# An antibody Fv against a GIY-YIG domain-containing protein

The binder covers a helix near the C-terminal end of its target, a GIY-YIG domain-containing protein, along with the flanking loops and a loop near the N-terminus. This surface mixes charged side chains with nonpolar patches of tryptophan, proline and alanine.

Target sequence: MPARPTVYIMTNRPRGTLYVGVTGNLVRRVWEHRSHAMPGFTDRYNLEHLVWFEAHDRPGTAIQREKSLKRWRRQWKIELVEAHNPAWRDLWAQIAGP

Starting Fv: VH: QVQLVQSGAEVKKPGASVKVSCKASGYGSDSSLLNWMRQAPGQGLEWMGWILKFARLTTYADKFQGRVTFTLDTSISTAYMELSRLRSDDTAVYYCARPDYSDETSLGALDIWGQGTLVTVSS VL: DVVMTQSPLSLPVTLGQPASISCRSSQSLLVDDGNNYLHWYLQKPGQSPQLLIYLASNRASGVPDRFSGSGSGTDFTLKISRVEAEDVGVYYCMQAVQVPLTFGQGTKLEIK

Co-folded model of the target and the binder:
């Protein structure tokens, strides 16, 4: 249950629209995206699939990583996802657990 | 569009190492998830792993973990696969291959292949 | 690991006749995006493999329409409606659902 600062990527389909975010609580934040509980980019583009995440020890490193990834070329983000998740599986079940 | 050109054939003795190069050229060659495969004579294809070039992140198949290393020299657009402690059953043609990101519909497919490098390990 | 099993392993065919190659996976290749992450390659004699069919049923660029792919989940088929001389070689299926990426054993198509 302890939350860790985490950088993550949401999408609507393989190689679709990508959203990079950072959160102190990945499960809650991804639930909010999937449930359209927050107005904004992911709600407007139906970005409901979690396809990549990276936990960090400190909020500062996670925030810096997120800023870096936001500046990456779209192609590099696609390659990062595919290196860890070649089938673009929705990772929600993996983090939500029983 | 993107071409992958590999280094020439090599003959090695058991226990040695081999380093195969894969040079990328052409439009769009600056980015890829580069795969390495091998094919023993008369046998099928076997995935050895991949490297994400810009992040230098590697994944190796368990069978090769500890013996294979993927590296890059970005200054010459070249990737390397080094296999150590060679055995006779490492005799194979080694391939590099990657997706063609100009066709965004072929998810996970390997569109672009190098010509292959024969490595012969014999005493 | 996902085990990929092809049949037959050897396929002699008369020119102009149809050919069919089966590929079975030990786990479902159907992902919740609706795609089957199954690709087919042809390795012609003396050449590197080339992509034929991606995502089970889509022809790669430049592949003739006599090649078709079908199937879902764990069972997949590559068909050639009329075999031509340039179709000779070894056909491989490959799964791209998870690492390690794995190939079938290959099906060697020959003209008899």
């Amino acid at each position: 249950m302890p939350a860790r600062p985490t950088v993550y990527i949401m999408t609507n389909r393989p190689r679709g629209t990508l959203y990079v975010g950072v959160t102190g609580n990945l499960v809650r934040r991804v639930w909010e995206h999937r449930s359209h509980a927050m107005p904004g980019f992911t709600d407007r583009y139906n970005l409901e699939h979690l396809v990549w995440f990276e936990a960090h020890d400190r909020p500062g490193t996670a925030i810096q990583r997120e800023k870096s990834l936001k500046r990456w070329r779209r192609q590099w983000k696609i390659e990062l996802v595919e290196a860890h998740n070649p089938a673009w599986r929705d990772l929600w079940a993996q983090i939500a657990g029983p | 569009q993107v071409q992958l050109v590999q280094s020439g054939a090599e003959v090695k003795k058991p226990g040695a190492s081999v380093k195969v190069s894969c040079k990328a050229s052409g439009y769009g060659s600056d980015s890829s998830l580069l795969n390495w495969m091998r094919q023993a004579p008369g046998q099928g294809l076997e995935w050895m792993g991949w490297i994400l070039k810009f992040a230098r992140l590697t994944t190796y198949a368990d069978k090769f973990q500890g013996r294979v290393t993927f590296t890059l020299d970005t200054s010459i657009s070249t990737a390397y696969m080094e296999l150590s402690r060679l055995r006779s059953d490492d005799t194979a043609v080694y391939y590099c291959a990657r997706p063609d990101y100009s066709d965004e519909t072929s998810l996970g497919a390997l569109d672009i292949w190098g010509q292959g490098t024969l490595v012969t390990v014999s005493s | 690991d996902v085990v990929m099993t092809q049949s037959p392993l050897s396929l002699p065919v008369t020119l102009g006749q149809p050919a069919s190659i089966s590929c079975r996976s030990s786990q479902s290749l159907l992902v919740d995006d609706g795609n089957n992450y199954l690709h087919w390659y042809l390795q012609k004699p003396g050449q590197s493999p080339q992509l034929l069919i991606y995502l089970a049923s889509n022809r790669a660029s430049g592949v003739p329409d006599r090649f078709s792919g079908s199937g879902s989940g764990t069972d997949f088929t590559l068909k050639i409606s009329r075999v031509e001389a340039e179709d000779v070689g070894v056909y491989y299926c490959m799964q791209a659902v998870q690492v390690p990426l794995t190939f079938g054993q290959g099906t060697k198509l020959e003209i008899k």

Residues are numbered sequentially along each chain, not by an antibody convention. All structures and binding changes here are computed, and none is measured. Each variant is compared with the parent sequence, meaning the best design up to that point.

## 1. Heavy L57K and heavy S106D

The predicted affinity of the heavy L57K and S106D variant probably sinks below that of the parent sequence, which is kept. In the parent, heavy L57 in CDR-H2 grazes target L80, and heavy S106 in CDR-H3 grazes target R15. Aspartate might seem a natural partner for that arginine, but the variant cannot be placed reliably on the target, so neither new charge can be singled out.

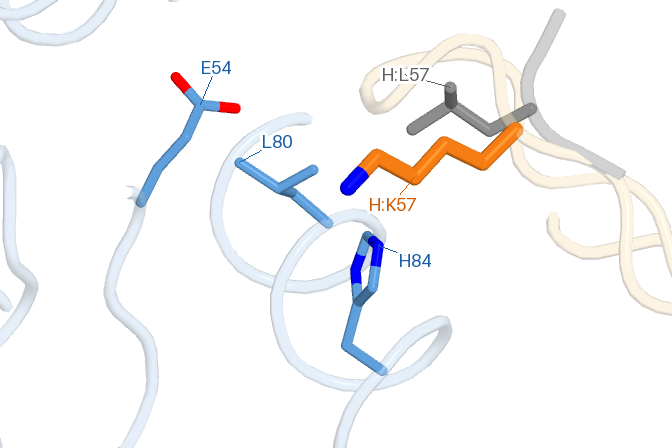
Heavy L57K, overlaid on the parent's pose, with the old side chain gray, the new one orange and target E54, L80 and H84 blue. Only one of the repeated predictions is pictured each time, with dashes for its possible hydrogen bonds; only those that persist from model to model count as bonds in the text.

## 2. Light V97I

Computed affinity following light V97I turns out higher. The CDR-L3 valine only skims target P86, A87 and R89, whereas isoleucine rests against target A87, and neighbouring light Q98 gains a hydrogen bond to target R89. The extra carbon plausibly closes a small gap. This variant becomes the parent sequence.

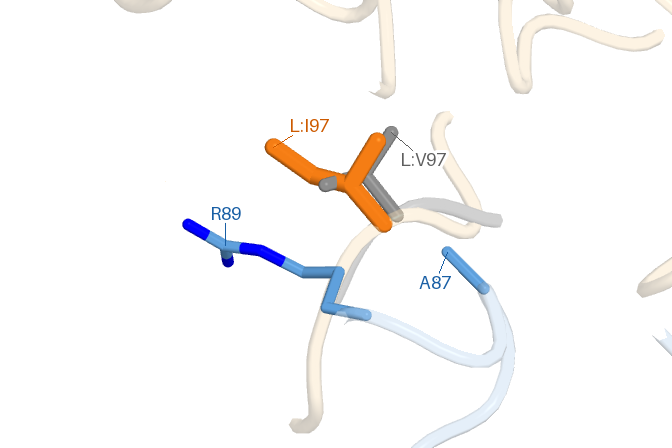
Light V97I with target A87 and R89.

## 3. Heavy L107G

With heavy L107G in place, the binder is predicted to underperform the parent sequence by a wide margin. The CDR-H3 leucine lies against target P14 and R15, while the glycine variant has no dependable modelled complex. Removing the side chain altogether may leave the loop too flexible to hold its shape. The substitution is dropped.

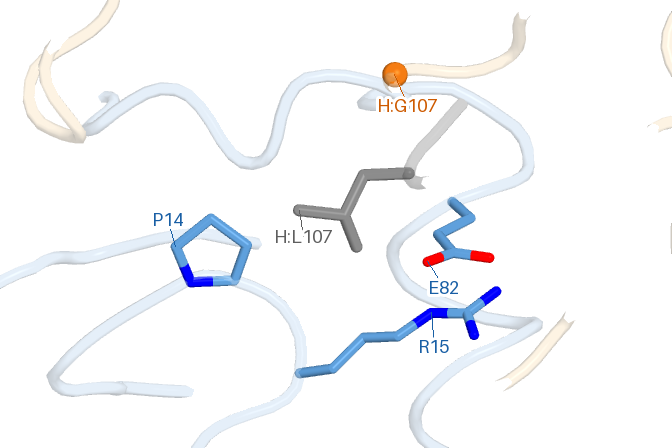
Heavy L107G with target P14, R15 and E82.

## 4. Light D32T

It would seem that light D32T leaves predicted affinity much lower, so aspartate stays. Light D32 in CDR-L1 sits near target D90, and removing a like charge should ease repulsion. Yet no convincing binding geometry emerges, leaving no contacts to explain the loss. One possibility is that β-branched threonine distorts the loop.

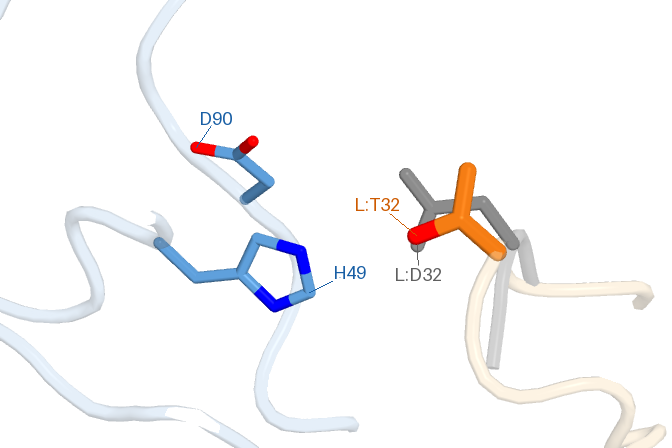
Light D32T with target H49 and D90.

## 5. Heavy S32G and light A96S

The modelled affinity of the heavy S32G and light A96S variant probably rises above that of the parent sequence, and both substitutions are carried forward. Heavy position 32 in CDR-H1 keeps its backbone hydrogen bond to target E79, which needs no side chain. Light position 96 in CDR-L3 still just brushes target P86 and A87.

The changes appear elsewhere. Heavy L33 gains contact with target E82, and heavy W50 with target P86. Heavy W50 gives up its contact with target H84 and its hydrogen bond to the target A83 backbone, and heavy Y101 loses a hydrogen bond to target E82. The interface may be settling differently, but neither substitution can be credited alone.

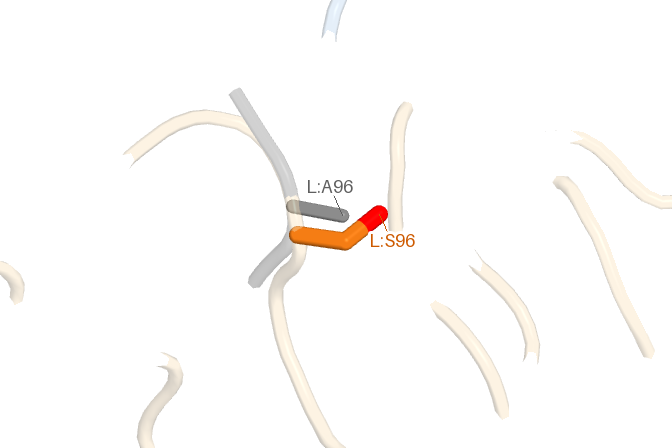
Light A96S, with no target residue near enough to draw.

## 6. Heavy S31G and heavy G32L

Predicted affinity following heavy S31G and G32L turns out lower, and the pair is discarded. Heavy S31 hydrogen-bonds to target E79, whereas glycine has no hydroxyl and only skims target Q75, W76 and E79. Heavy L32 preserves the backbone bond to that glutamate.

Heavy L33 adds its own backbone bond to target E79 but leaves target E82, and heavy W50 trades target P86 for its earlier contacts with target A83 and H84. The missing hydroxyl or the leucine's bulk could account for the decline.

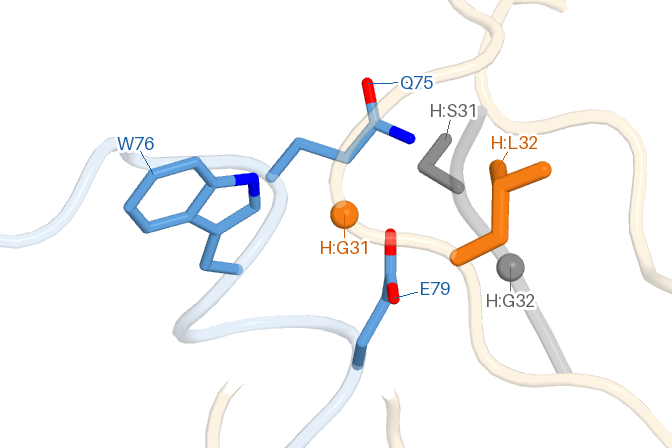
Heavy S31G and G32L with target Q75, W76 and E79.

## 7. Heavy L52I and heavy F54Y

With heavy L52I and F54Y in CDR-H2, the binder is expected to underperform the parent sequence, which stands. Heavy position 52 keeps target E79 but exchanges target L80 for A83. Heavy F54 lies across target W72, W76 and E79, while tyrosine retains only W76.

Heavy W50 gains target E82 and light I97 regains target A87, but heavy S31 loses its hydrogen bond to target E79. Even these conservative substitutions seem to disturb the fit along the helix.

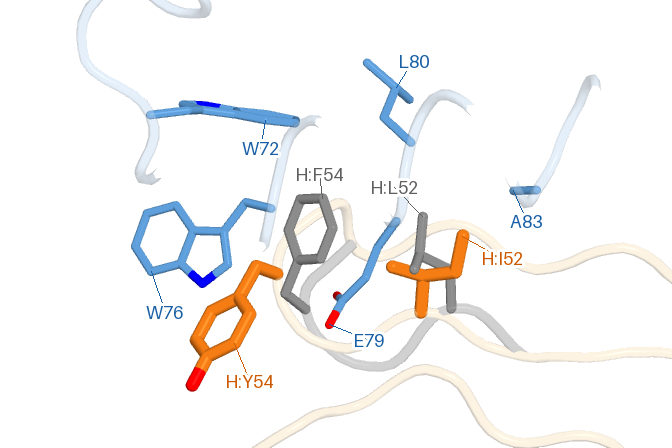
Heavy L52I and F54Y with target W72, W76, E79, L80 and A83.

## 8. Heavy F54Y and heavy Y101K

Heavy F54Y with heavy Y101K appears to leave computed affinity far lower, and neither is kept. Heavy Y101 in CDR-H3 spans target R15, Q75 and E79, but lysine contacts only Q75. Heavy Y54 holds target W72 and W76 while losing E79.

Elsewhere, heavy A55 meets target W72, light I97 meets target A87, and heavy W50 swaps target P86 for a hydrogen bond to the target A83 backbone. Lysine lacks a broad ring and brings positive charge near target R15, which may contribute to the loss.

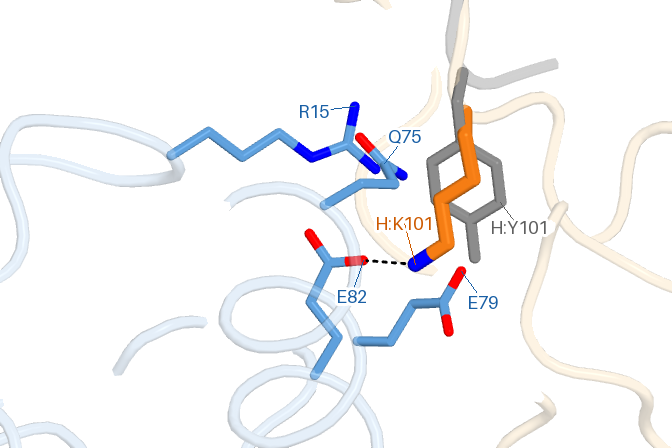
Heavy Y101K with target R15, Q75, E79 and E82.

## 9. Heavy F54Y

The heavy F54Y variant's predicted affinity probably falls below that of the parent sequence, so phenylalanine stays. The ring still meets target W72 and W76 but no longer E79. The added hydroxyl may shift the ring or be costly to bury. This loss is smaller than that of variant 8, suggesting that heavy Y101K does additional harm there.

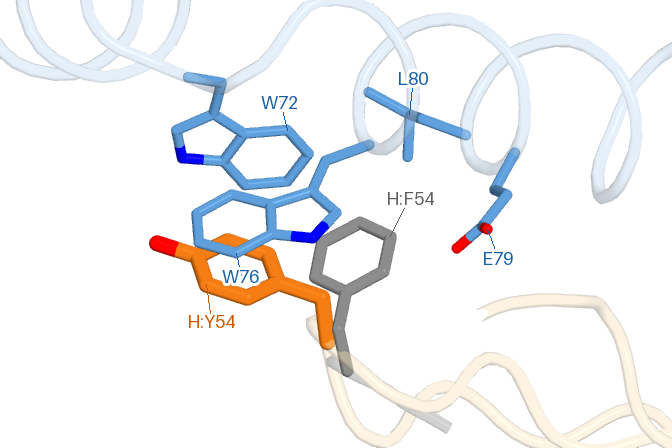
Heavy F54Y with target W72, W76, E79 and L80.

## 10. Heavy Y101R and light Y37E

Modelled affinity following heavy Y101R and light Y37E turns out much lower, and the parent sequence is retained. In the parent, heavy Y101 covers target R15, Q75 and E79, while light Y37 in CDR-L1 leans on target A87 and hydrogen-bonds to its backbone. The variant yields no trustworthy complex. Replacing both rings with flexible charged side chains probably removes important packing, though each one's share is unknown.

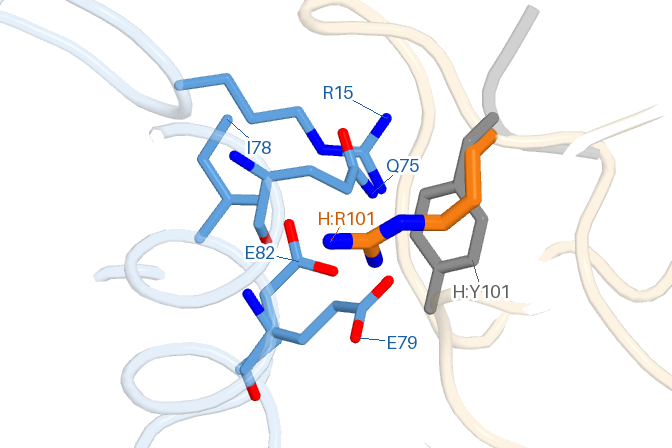
Heavy Y101R, overlaid on the parent's pose, with target R15, Q75, I78, E79 and E82.

## 11. Heavy W50Y and heavy L107I

With heavy W50Y and L107I in place, the binder roughly matches the parent sequence in the prediction. Heavy W50 in CDR-H2 rests on target A83 and P86, while tyrosine keeps A83 and hydrogen-bonds to target H84. Light V99 takes up the contact with target P86, and heavy I107 meets target P14 and R15 as leucine does. The exchanges appear to balance, and neither substitution is adopted.

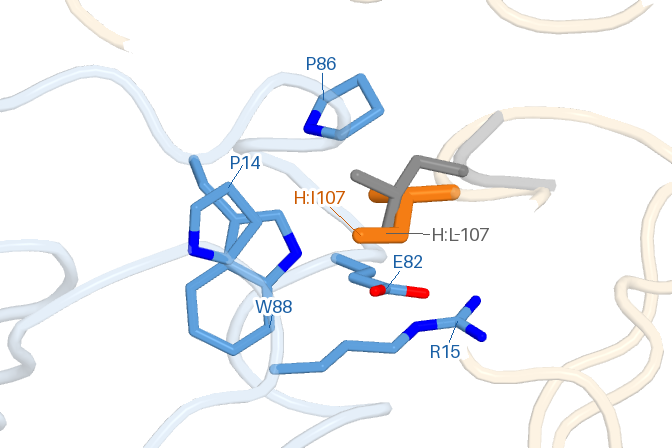
Heavy L107I with target P14, R15, E82, P86 and W88.

## 12. Heavy E104T and light D32E

It would seem that heavy E104T and light D32E leave predicted affinity about where it is, so the parent sequence stands. Heavy position 104 in CDR-H3 only grazes target R15 with either side chain. Light D32 has no consistent target contact in this parent, while the longer glutamate approaches the like charge of target D90. Set beside variant 4, this hints that light position 32 accepts another acid more readily than threonine.

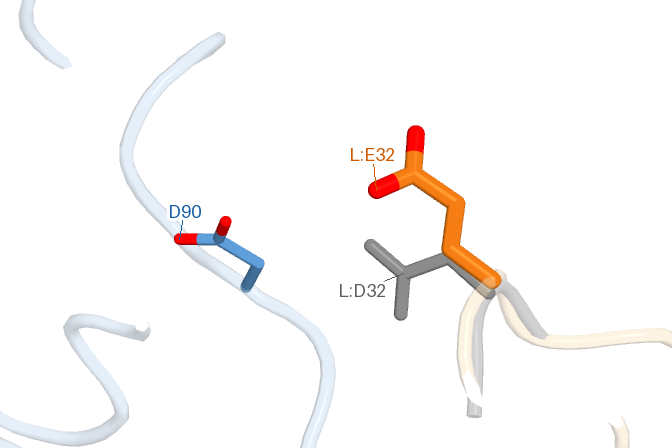
Light D32E with target D90.

## 13. Heavy G32D and heavy A55L

The computed affinity of the heavy G32D and A55L variant probably sinks far below that of the parent sequence, and both are dropped. Heavy L55 in CDR-H2 reaches target W72, where alanine makes no lasting contact. Heavy D32, however, loses the backbone hydrogen bond to target E79 and hardly contacts it. Repulsion between the carboxylates is a plausible cause, although the leucine may also contribute.

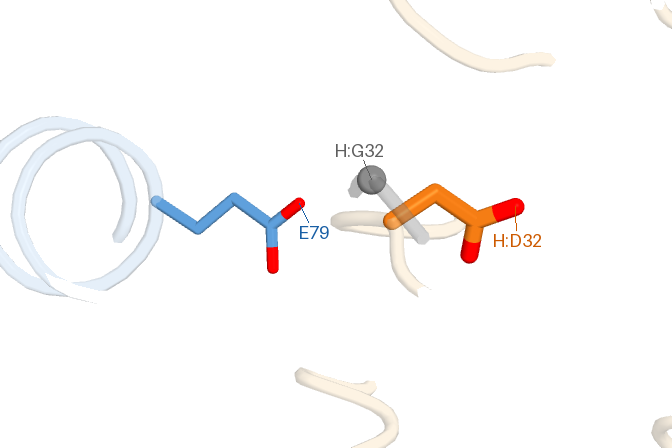
Heavy G32D with target E79.

## 14. Heavy E104D

Predicted affinity following heavy E104D turns out essentially unchanged. The shorter acid sits against target R15, which glutamate only brushes. Closer contact with a flexible arginine apparently adds little here, and glutamate is retained.

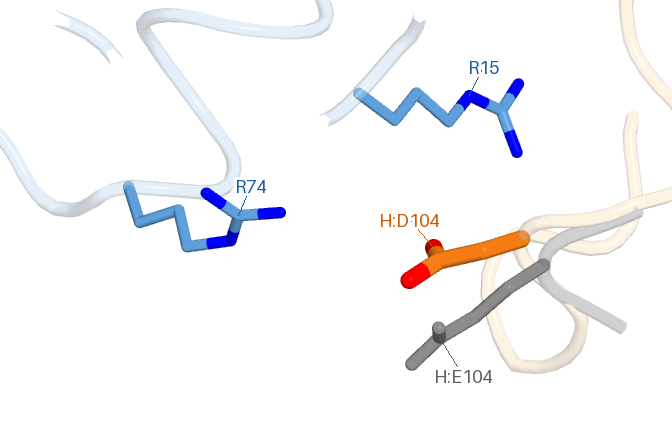
Heavy E104D with target R15 and R74.

## 15. Heavy L107A and heavy D111V

With heavy L107A and D111V in CDR-H3, the binder is predicted to outperform the parent sequence, and both are kept. Alanine retains target R15 but gives up target P14, and heavy position 111 has no persistent target contact before or after. Meanwhile, heavy D100 gains a backbone hydrogen bond to target R15, heavy Y101 reaches target I78, and heavy S31 hydrogen-bonds to target Q75.

Alanine may let the loop settle closer without the flexibility of glycine, or valine may reshape the loop from its base. The pair does not separate these explanations.

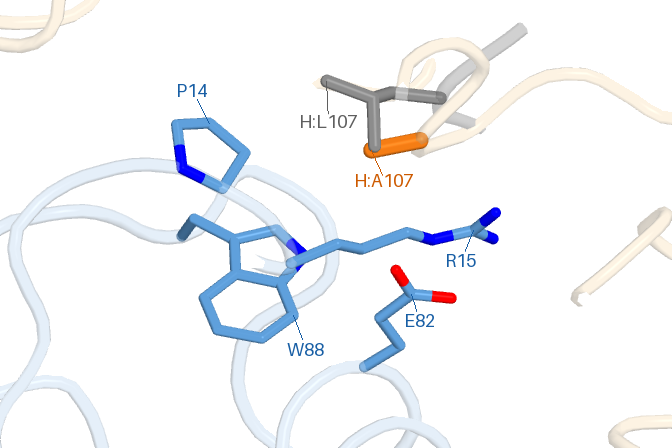
Heavy L107A with target P14, R15, E82 and W88.

## The resulting design

Variant 15 is the best overall, with predicted binding far better than that of the starting Fv. It carries heavy S32G, L107A and D111V, together with light A96S and V97I.

Final Fv: VH: QVQLVQSGAEVKKPGASVKVSCKASGYGSDSGLLNWMRQAPGQGLEWMGWILKFARLTTYADKFQGRVTFTLDTSISTAYMELSRLRSDDTAVYYCARPDYSDETSAGALVIWGQGTLVTVSS VL: DVVMTQSPLSLPVTLGQPASISCRSSQSLLVDDGNNYLHWYLQKPGQSPQLLIYLASNRASGVPDRFSGSGSGTDFTLKISRVEAEDVGVYYCMQSIQVPLTFGQGTKLEIK

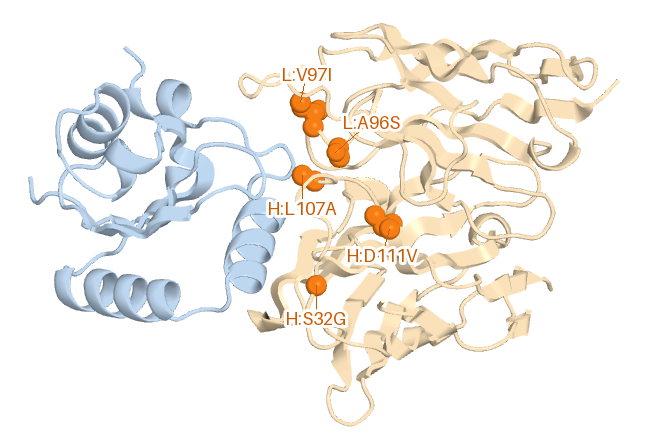
The final complex, with the target pale blue, the binder pale orange and side chains that differ from the start as orange spheres.

## What this target wants from a binder

Along the helix, the predictions favor hydrogen-bond donors around target E79, supplied by the heavy S31 hydroxyl and the heavy G32 backbone. Aromatic rings flank them: phenylalanine at heavy 54 against target W72 and W76, and tyrosine at heavy 101 between target R15 and the helix. Heavy L33, W50 and L52 cover target A83, while heavy D30 and E104 form modelled salt bridges with target R73 and R74, respectively.

At the target's loops, the predictions favor light Y37 and isoleucine at light 97 against target A87. Heavy 107 appears to suit a nonpolar side chain beside target R15, with alanine sufficient when paired with heavy V111.

The predictions argue against glycine at heavy 107, tyrosine at heavy 54 and threonine at light 32, each tested alone. Paired substitutions also suggest avoiding positive charge at heavy 101, glutamate at light 37, and bulky or acidic side chains at heavy 32.